Researcher: The target is a bacterial DUF7768 domain-containing protein: MTNKEYRPLVYICSKYRGDIKTNVENARKYCRFAIENMTIPIAPHLLYPQFMNDDDPNERYLAVHTINYVLLGKCRVLWVFGKEFSDGMQREIDIAKRRKMKIRYFSEEKEEQA

The starting antibody Fv, numbered sequentially along each chain, is: VH: QVQLQQSGPRLVRPSQTLSLTCAISGDSISDWLVKWSWIRQSPSRGLEWLGRTRVGVSDGNKYAVSVESRITVNPDTSRNQFTLQLNSVTPEDTALYYCARSLSFYGGASYFDYWGQGTLVTVSS VL: QSALTQPASVSGSPGQSITISCTGTSSNLGRDSYVHWYQQHPDKAPKVLLYENSKRASGVSSRFSGSKSGNTASLTISGLQAEDQADYHCQSYDSSLGLVFGGGTKLTVL

Predicted structure:
Amino acid sequence: MTNKEYRPLVYICSKYRGDIKTNVENARKYCRFAIENMTIPIAPHLLYPQFMNDDDPNERYLAVHTINYVLLGKCRVLWVFGKEFSDGMQREIDIAKRRKMKIRYFSEEKEEQA
Amino acid sequence: QVQLQQSGPRLVRPSQTLSLTCAISGDSISDWLVKWSWIRQSPSRGLEWLGRTRVGVSDGNKYAVSVESRITVNPDTSRNQFTLQLNSVTPEDTALYYCARSLSFYGGASYFDYWGQGTLVTVSS
Amino acid sequence: QSALTQPASVSGSPGQSITISCTGTSSNLGRDSYVHWYQQHPDKAPKVLLYENSKRASGVSSRFSGSKSGNTASLTISGLQAEDQADYHCQSYDSSLGLVFGGGTKLTVL
Repeated sequence: MTNKEYRPLVYICSKYRGDIKTNVENARKYCRFAIENMTIPIAPHLLYPQFMNDDDPNERYLAVHTINYVLLGKCRVLWVFGKEFSDGMQREIDIAKRRKMKIRYFSEEKEEQA
Repeated sequence: QVQLQQSGPRLVRPSQTLSLTCAISGDSISDWLVKWSWIRQSPSRGLEWLGRTRVGVSDGNKYAVSVESRITVNPDTSRNQFTLQLNSVTPEDTALYYCARSLSFYGGASYFDYWGQGTLVTVSS
Repeated sequence: QSALTQPASVSGSPGQSITISCTGTSSNLGRDSYVHWYQQHPDKAPKVLLYENSKRASGVSSRFSGSKSGNTASLTISGLQAEDQADYHCQSYDSSLGLVFGGGTKLTVL
């Protein structure tokens, strides 16, 4: 039997708020890039906005402090895209650092940074 | 550039149904990122959110408690528009009605970034 | 009666700073609910000025600033100009009522 190819789970950390439509399109491109680079991308900001009530502070808290927190902990690596980090992105970076996760930084053009 | 263009009657008699239409250009009503709302304005109550529709999500329609028994907001994806129906109107429903867009925020809170031109609806005998 | 209370009117002279308050309750501003602010000139639709308490919408002058503390949010306009004469509305989320607006404040520039 052939072994199945292993693909690590990676958390896609990129902007959502601001120009939301552009940021969502970019996040989709980052997920495509992750697939092409032999990973399984996890992008909560492409999924959970579809069924969560962002007007309700309790659901906003749940998204940030429970859902994203748990999903990040299930991933092997954090992949951060872009030059400027939103408050949400910085929170995810800080969590990843506290957990001693590997963090990789990329430009918006998907070029790895030092 | 997103534009919201309103249409509908400006005079409605008591007990009838108020119906307004909001036509969208520069955006798609089918985009699950987008919420489409009706908001009205009167001298006595100021701005008042009435309800919204959001295509492609479960429980995408939400209504204000004050009108939830009388209101329906419906999308029309084939015409890229959405409608307000407010049943059993009284003179207290006389107001300037707006349609408005808001985007779905994740980890933040939605605000209304594009508004229609407004439609003054008078409810009187 | 609005869930969010604003003064009915405020006035100031050109070049001065003014502050418009928006007071809520523990079911809206007293929670982690954000406040948004809208400017409305006569016969025009409202236009967003500030969102999430203090963030300026695109194209909005830095003369407009906002804050929120406890049950009260504030919009401050510095260097008042004639074109600032308009109605101003705060907006938030209430746990019982959903989306709520303040009653509006008419700003007169003397």

Modeller: Every structure and outcome here is a computed prediction, with no lab measurement behind it.

Researcher: Rate the first step, heavy F105E + light D32Y: helps, hurts, or neutral?

Modeller: It is predicted to help greatly, and becomes the reference, the design to beat. In CDR-H3, F105 lies against target R17 and I20; glutamate keeps I20 and forms a salt bridge with R17. Light 32 hydrogen-bonds through its backbone to target R60 either way. The new charge pair is a plausible cause, though the two mutations arrive together.

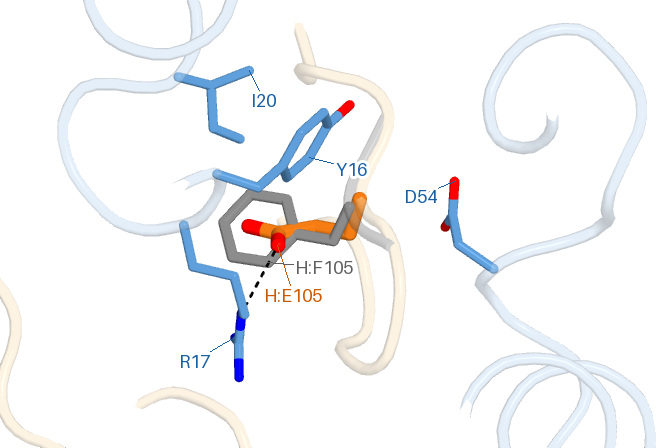
Heavy F105E, with the old side chain gray, the new one orange, and target Y16, R17, I20 and D54 blue. Each close-up shows one of several predicted models, with close polar atoms joined by dashes; the text follows the consensus of the predictions, so the two can differ.

Researcher: If the reference acquires heavy E105L, which direction would binding move?

Modeller: Downward, the prediction says, so E105 stays. Leucine still touches target I20 and keeps the backbone bond to target D54, but cannot pair with R17. That suggests the negative charge is useful here.

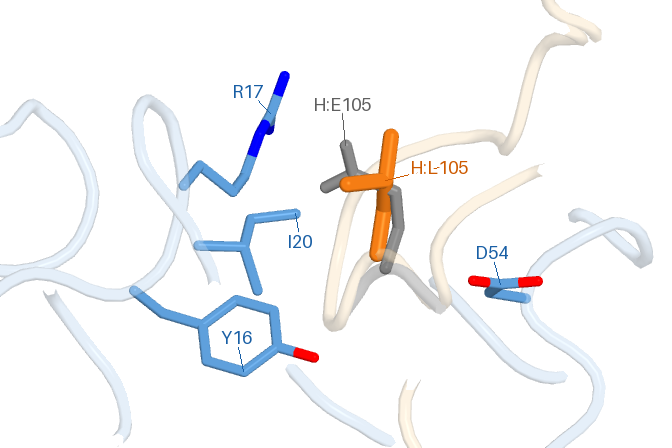
Heavy E105L beside target Y16, R17, I20 and D54.

Researcher: Describe the binding consequence of heavy G107Y + A109D.

Modeller: Decline, predicted to be large. These small CDR-H3 residues only graze the target. Tyrosine reaches target Y16, R17, H45, V64 and N68, and aspartate pairs with target R60, but heavy E105 loses its bridge to R17. The added contacts may come at the cost of the loop's fit.

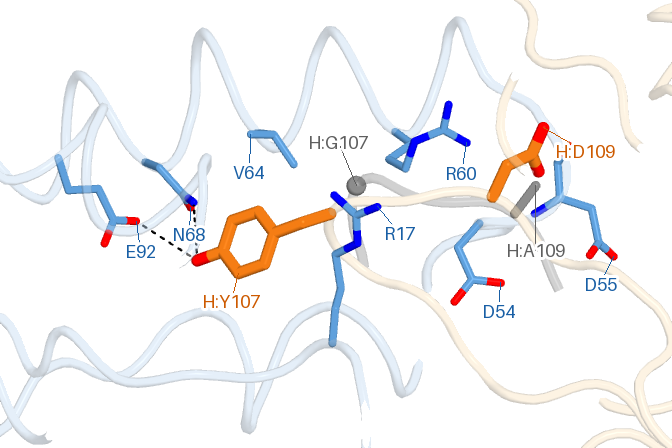
Heavy G107Y + A109D among target residues including R17, R60, V64 and N68.

Researcher: With heavy Y106L, should we expect the binder to improve?

Modeller: No, expect a steep decline. Y106 nestles among target Y16, P44, H45, Y48, P49 and A63 and hydrogen-bonds to N68. The leucine variant cannot be placed reliably, so its contacts are unknown, but a shorter side chain without a hydroxyl probably suits this pocket poorly.

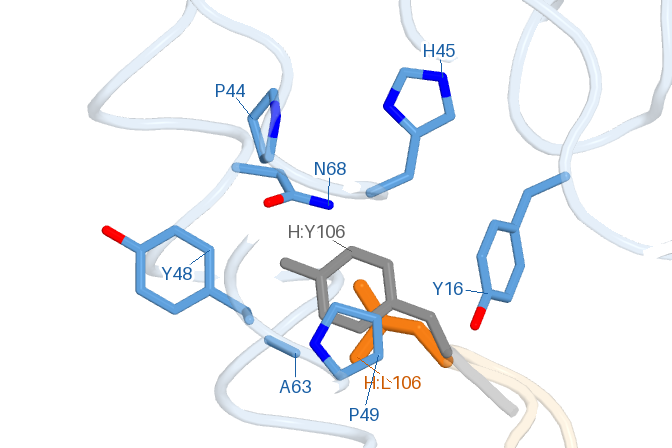
Heavy Y106L with target residues including Y16, H45, Y48 and N68.

Researcher: Does heavy S110D make this a weaker binder?

Modeller: Yes, weaker as modelled. This CDR-H3 serine hydrogen-bonds to target D54 through both side chain and backbone. Aspartate sits against target D55 instead, while the salt bridges from heavy K35 to D54 and heavy E105 to R17 disappear. Repulsion from the acidic loop is the likely trouble.

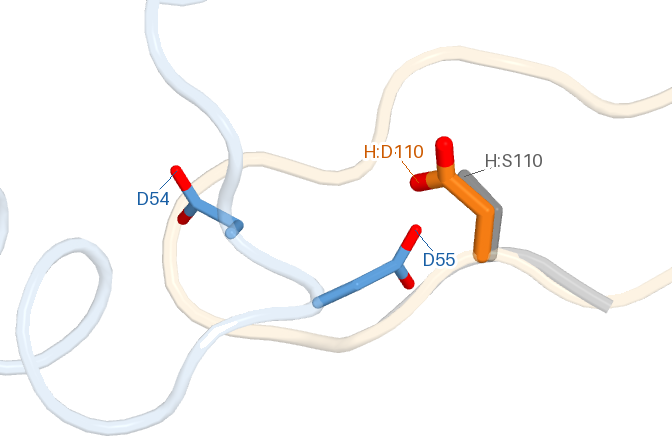
Heavy S110D next to target D54 and D55.

Researcher: Does heavy R54N help, hurt, or come out neutral?

Modeller: Neutral, by prediction, and the reference stands. In CDR-H2, arginine bonds to the backbone of target P49 and leans on Q50. Asparagine makes no lasting contact, so those interactions appear dispensable.

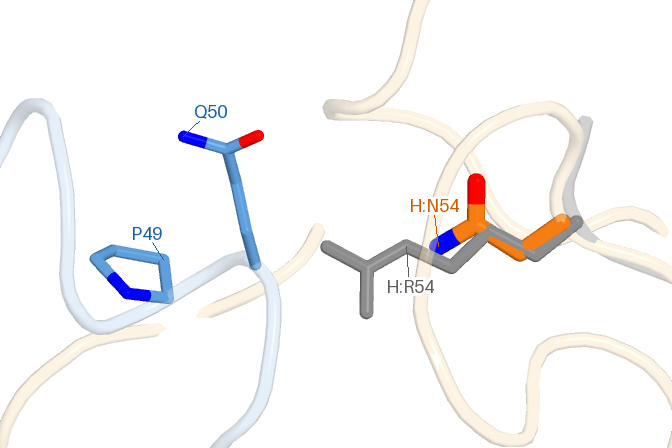
Heavy R54N near target P49 and Q50.

Researcher: Suppose the reference gains heavy V34N + light Y32R. Which way does binding go?

Modeller: Upward, as computed, making this the new reference. In CDR-H1, valine only brushes target K21, whereas asparagine hydrogen-bonds to it, a natural pairing of amide and lysine. Light R32 retains the backbone bond to target R60 and adds contact with Y61. This step alone cannot divide the credit.

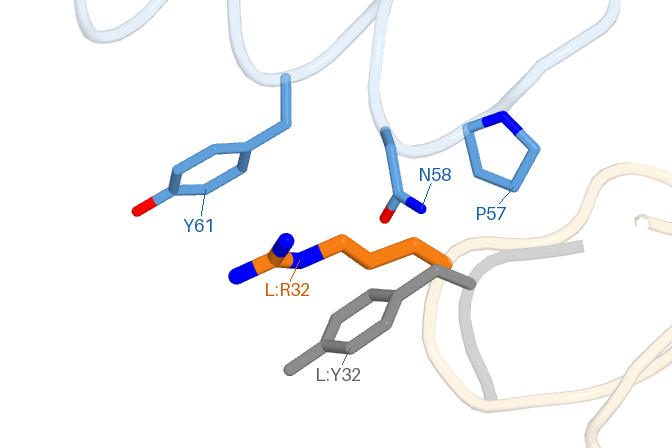
Light Y32R beside target P57, N58 and Y61.

Researcher: What follows from heavy A109W + light Y93N?

Modeller: Decline, in the prediction. Tryptophan rests on target R60, which alanine hardly reaches. In CDR-L3, Y93 covers target D55, D56 and P57, while asparagine offers only a bond to the D55 backbone. Heavy E105 also loses its R17 bridge, and heavy S110 its bonds to D54. Either mutation could be responsible.

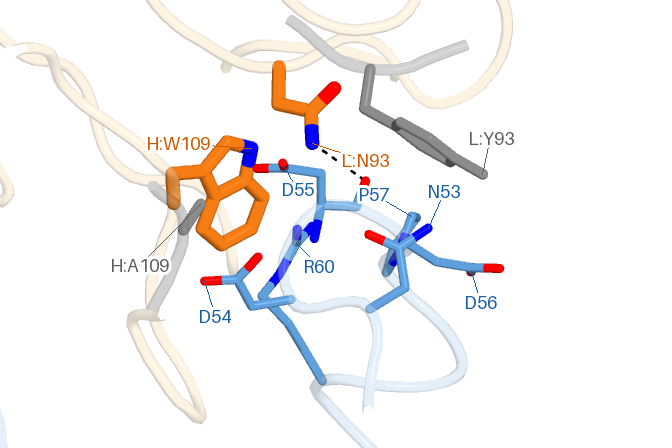
Heavy A109W + light Y93N with target N53 through P57 and R60.

Researcher: Should we expect an improvement from heavy Y106I?

Modeller: No, a large decline is expected. Isoleucine still meets target Y16, H45 and P49, but gives up P44, Y48, A63 and the hydrogen bond to N68. Together with the leucine result, this implies that hydrophobicity alone cannot replace tyrosine's ring and polar tip.

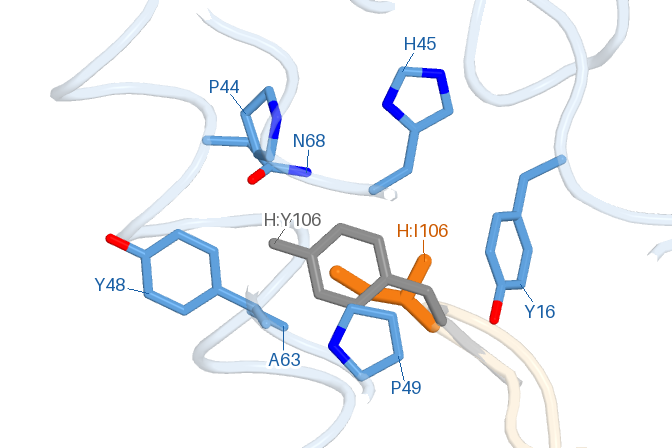
Heavy Y106I with target residues including Y16, H45, P49 and N68.

Researcher: Is the binder weaker with heavy D31S + L103F?

Modeller: Yes, it is predicted to be weaker. In CDR-H1, serine forfeits D31's salt bridge to target K21. In CDR-H3, phenylalanine keeps leucine's contact with target I20 and extends to K21, while heavy N34 loses its bond to that lysine. Depriving K21 of polar partners may be the cost, though neither mutation is tested alone.

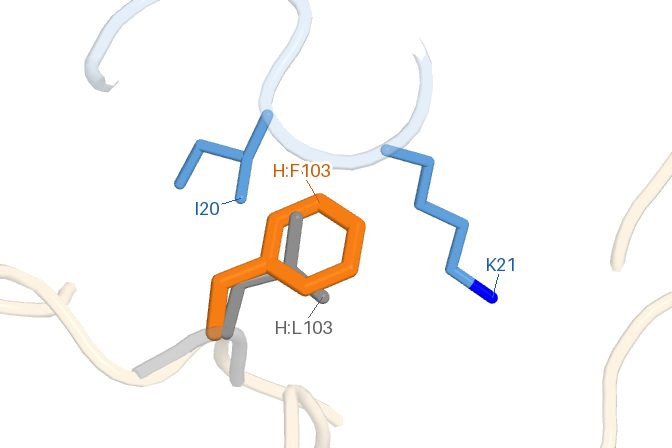
Heavy L103F beside target I20 and K21.

Researcher: How does heavy W32Q rate: helpful, harmful, or neutral?

Modeller: Very harmful, as modelled. This CDR-H1 tryptophan lies against target P49 and Q50. Glutamine merely skims Q50, and neighbouring heavy L33 loses touch with target I20. The broad ring probably both covers the proline and steadies its own loop.

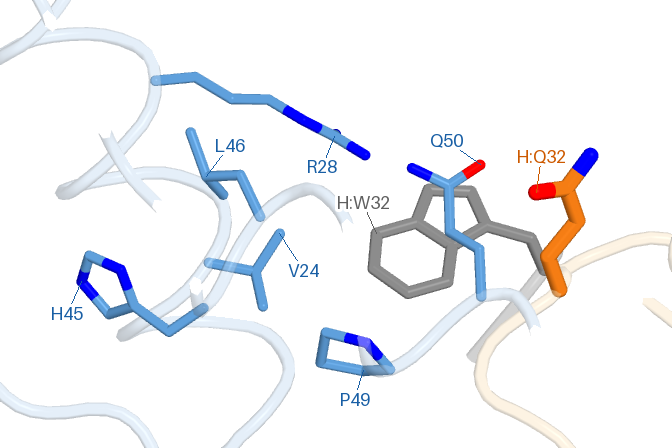
Heavy W32Q with target residues including L46, P49 and Q50.

Researcher: Where would binding move if the reference took on light Y93K?

Modeller: Downward is the prediction. Lysine might seem suited to an acidic loop, yet it forms no salt bridge and touches only target D55, abandoning D56 and P57. Heavy E105's bridge to target R17 goes too, and both losses may contribute.

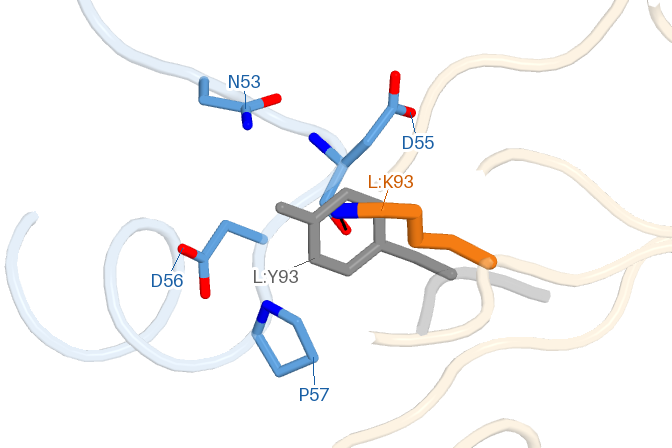
Light Y93K near target N53, D55, D56 and P57.

Researcher: Give me a verdict on the effect of light K55Y + Y93N on binding.

Modeller: None, or nearly so by prediction, and neither mutation is kept. In CDR-L2, K55 puts a positive charge near target R17; tyrosine instead contacts and hydrogen-bonds to it. Light N93 holds target D55 but not D56 or P57, and heavy E105's bridge is lost. Gains from Y55 may offset those losses.

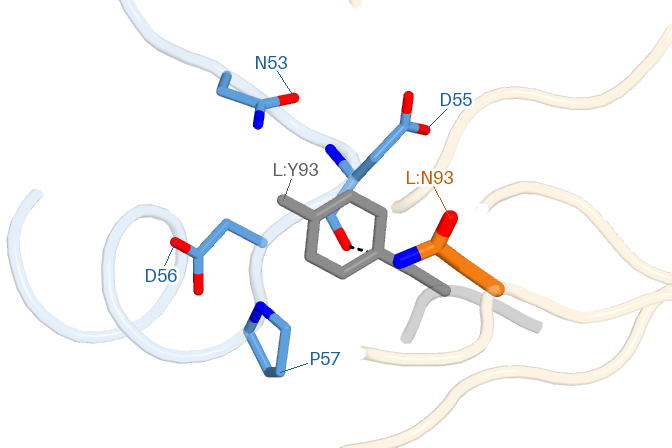
Light Y93N near target N53, D55, D56 and P57.

Researcher: If heavy S104F goes in, should the binder improve?

Modeller: Yes, improvement is expected, and this becomes the reference. The backbone bond from this CDR-H3 position to target Y16 survives, and the ring adds packing against target P49, M52 and D54. It seems to fill space that serine leaves open, outweighing the loss of heavy S110's backbone bond and E105's packing at D54.

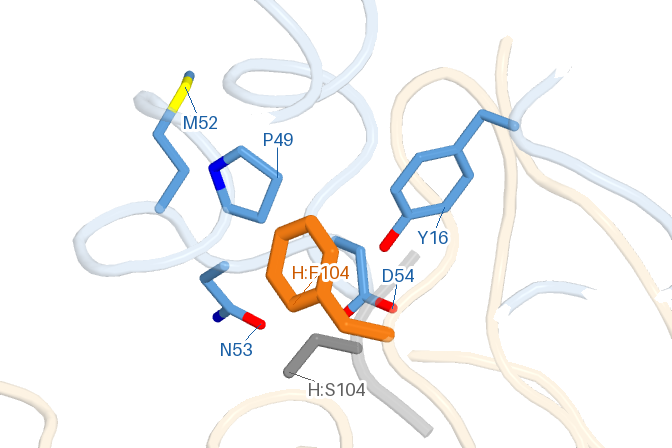
Heavy S104F among target Y16, P49, M52, N53 and D54.

Researcher: Would light R32Y weaken the binder?

Modeller: Not weaker, just about equivalent in the prediction, so R32 stays. This CDR-L1 position loses contact with target Y61 but keeps its backbone bond to R60. That hints that heavy N34 supplies the earlier paired gain, although the background now differs.

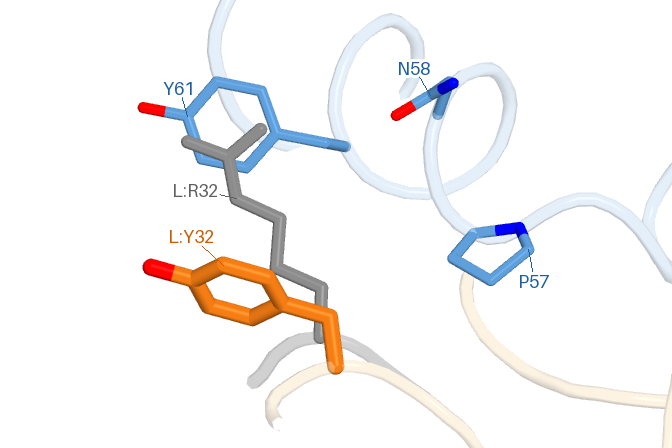
Light R32Y beside target P57, N58 and Y61.

Researcher: Which design ranks highest overall?

Modeller: The one carrying heavy V34N + S104F + F105E and light D32R, predicted to bind far better than the start: VH: QVQLQQSGPRLVRPSQTLSLTCAISGDSISDWLNKWSWIRQSPSRGLEWLGRTRVGVSDGNKYAVSVESRITVNPDTSRNQFTLQLNSVTPEDTALYYCARSLFEYGGASYFDYWGQGTLVTVSS VL: QSALTQPASVSGSPGQSITISCTGTSSNLGRRSYVHWYQQHPDKAPKVLLYENSKRASGVSSRFSGSKSGNTASLTISGLQAEDQADYHCQSYDSSLGLVFGGGTKLTVL

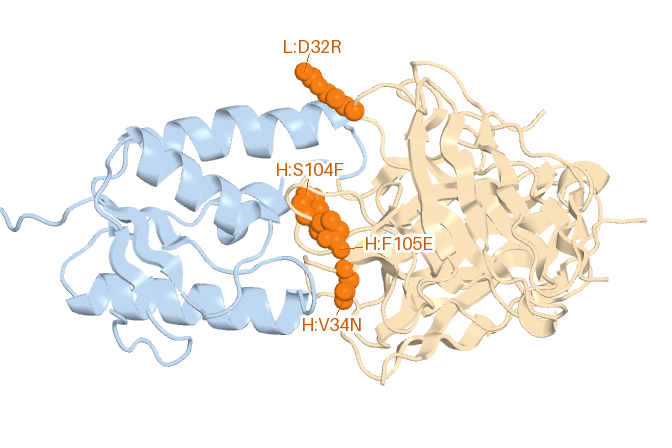
The final complex, with the target pale blue, the binder pale orange, and side chains that differ from the start as orange spheres.

Researcher: What does this target want from a binder?

Modeller: The predictions favor heavy-chain aromatics around target P49: tyrosine at 106, tryptophan at 32 and phenylalanine at 104. They also favor polar partners for the target's basic residues, with heavy E105 facing R17, and probably heavy D31 and N34 facing K21. Along the target's acidic loop, they prefer a small, neutral hydrogen bonder at heavy 110 and, less certainly, tyrosine at light 93. Heavy 54 and light 32 look more tolerant.

They argue against aliphatic replacements for heavy Y106, losing the ring of heavy W32, placing an acid beside target D54 and D55, and enlarging heavy G107 and A109 together, even when that adds contacts.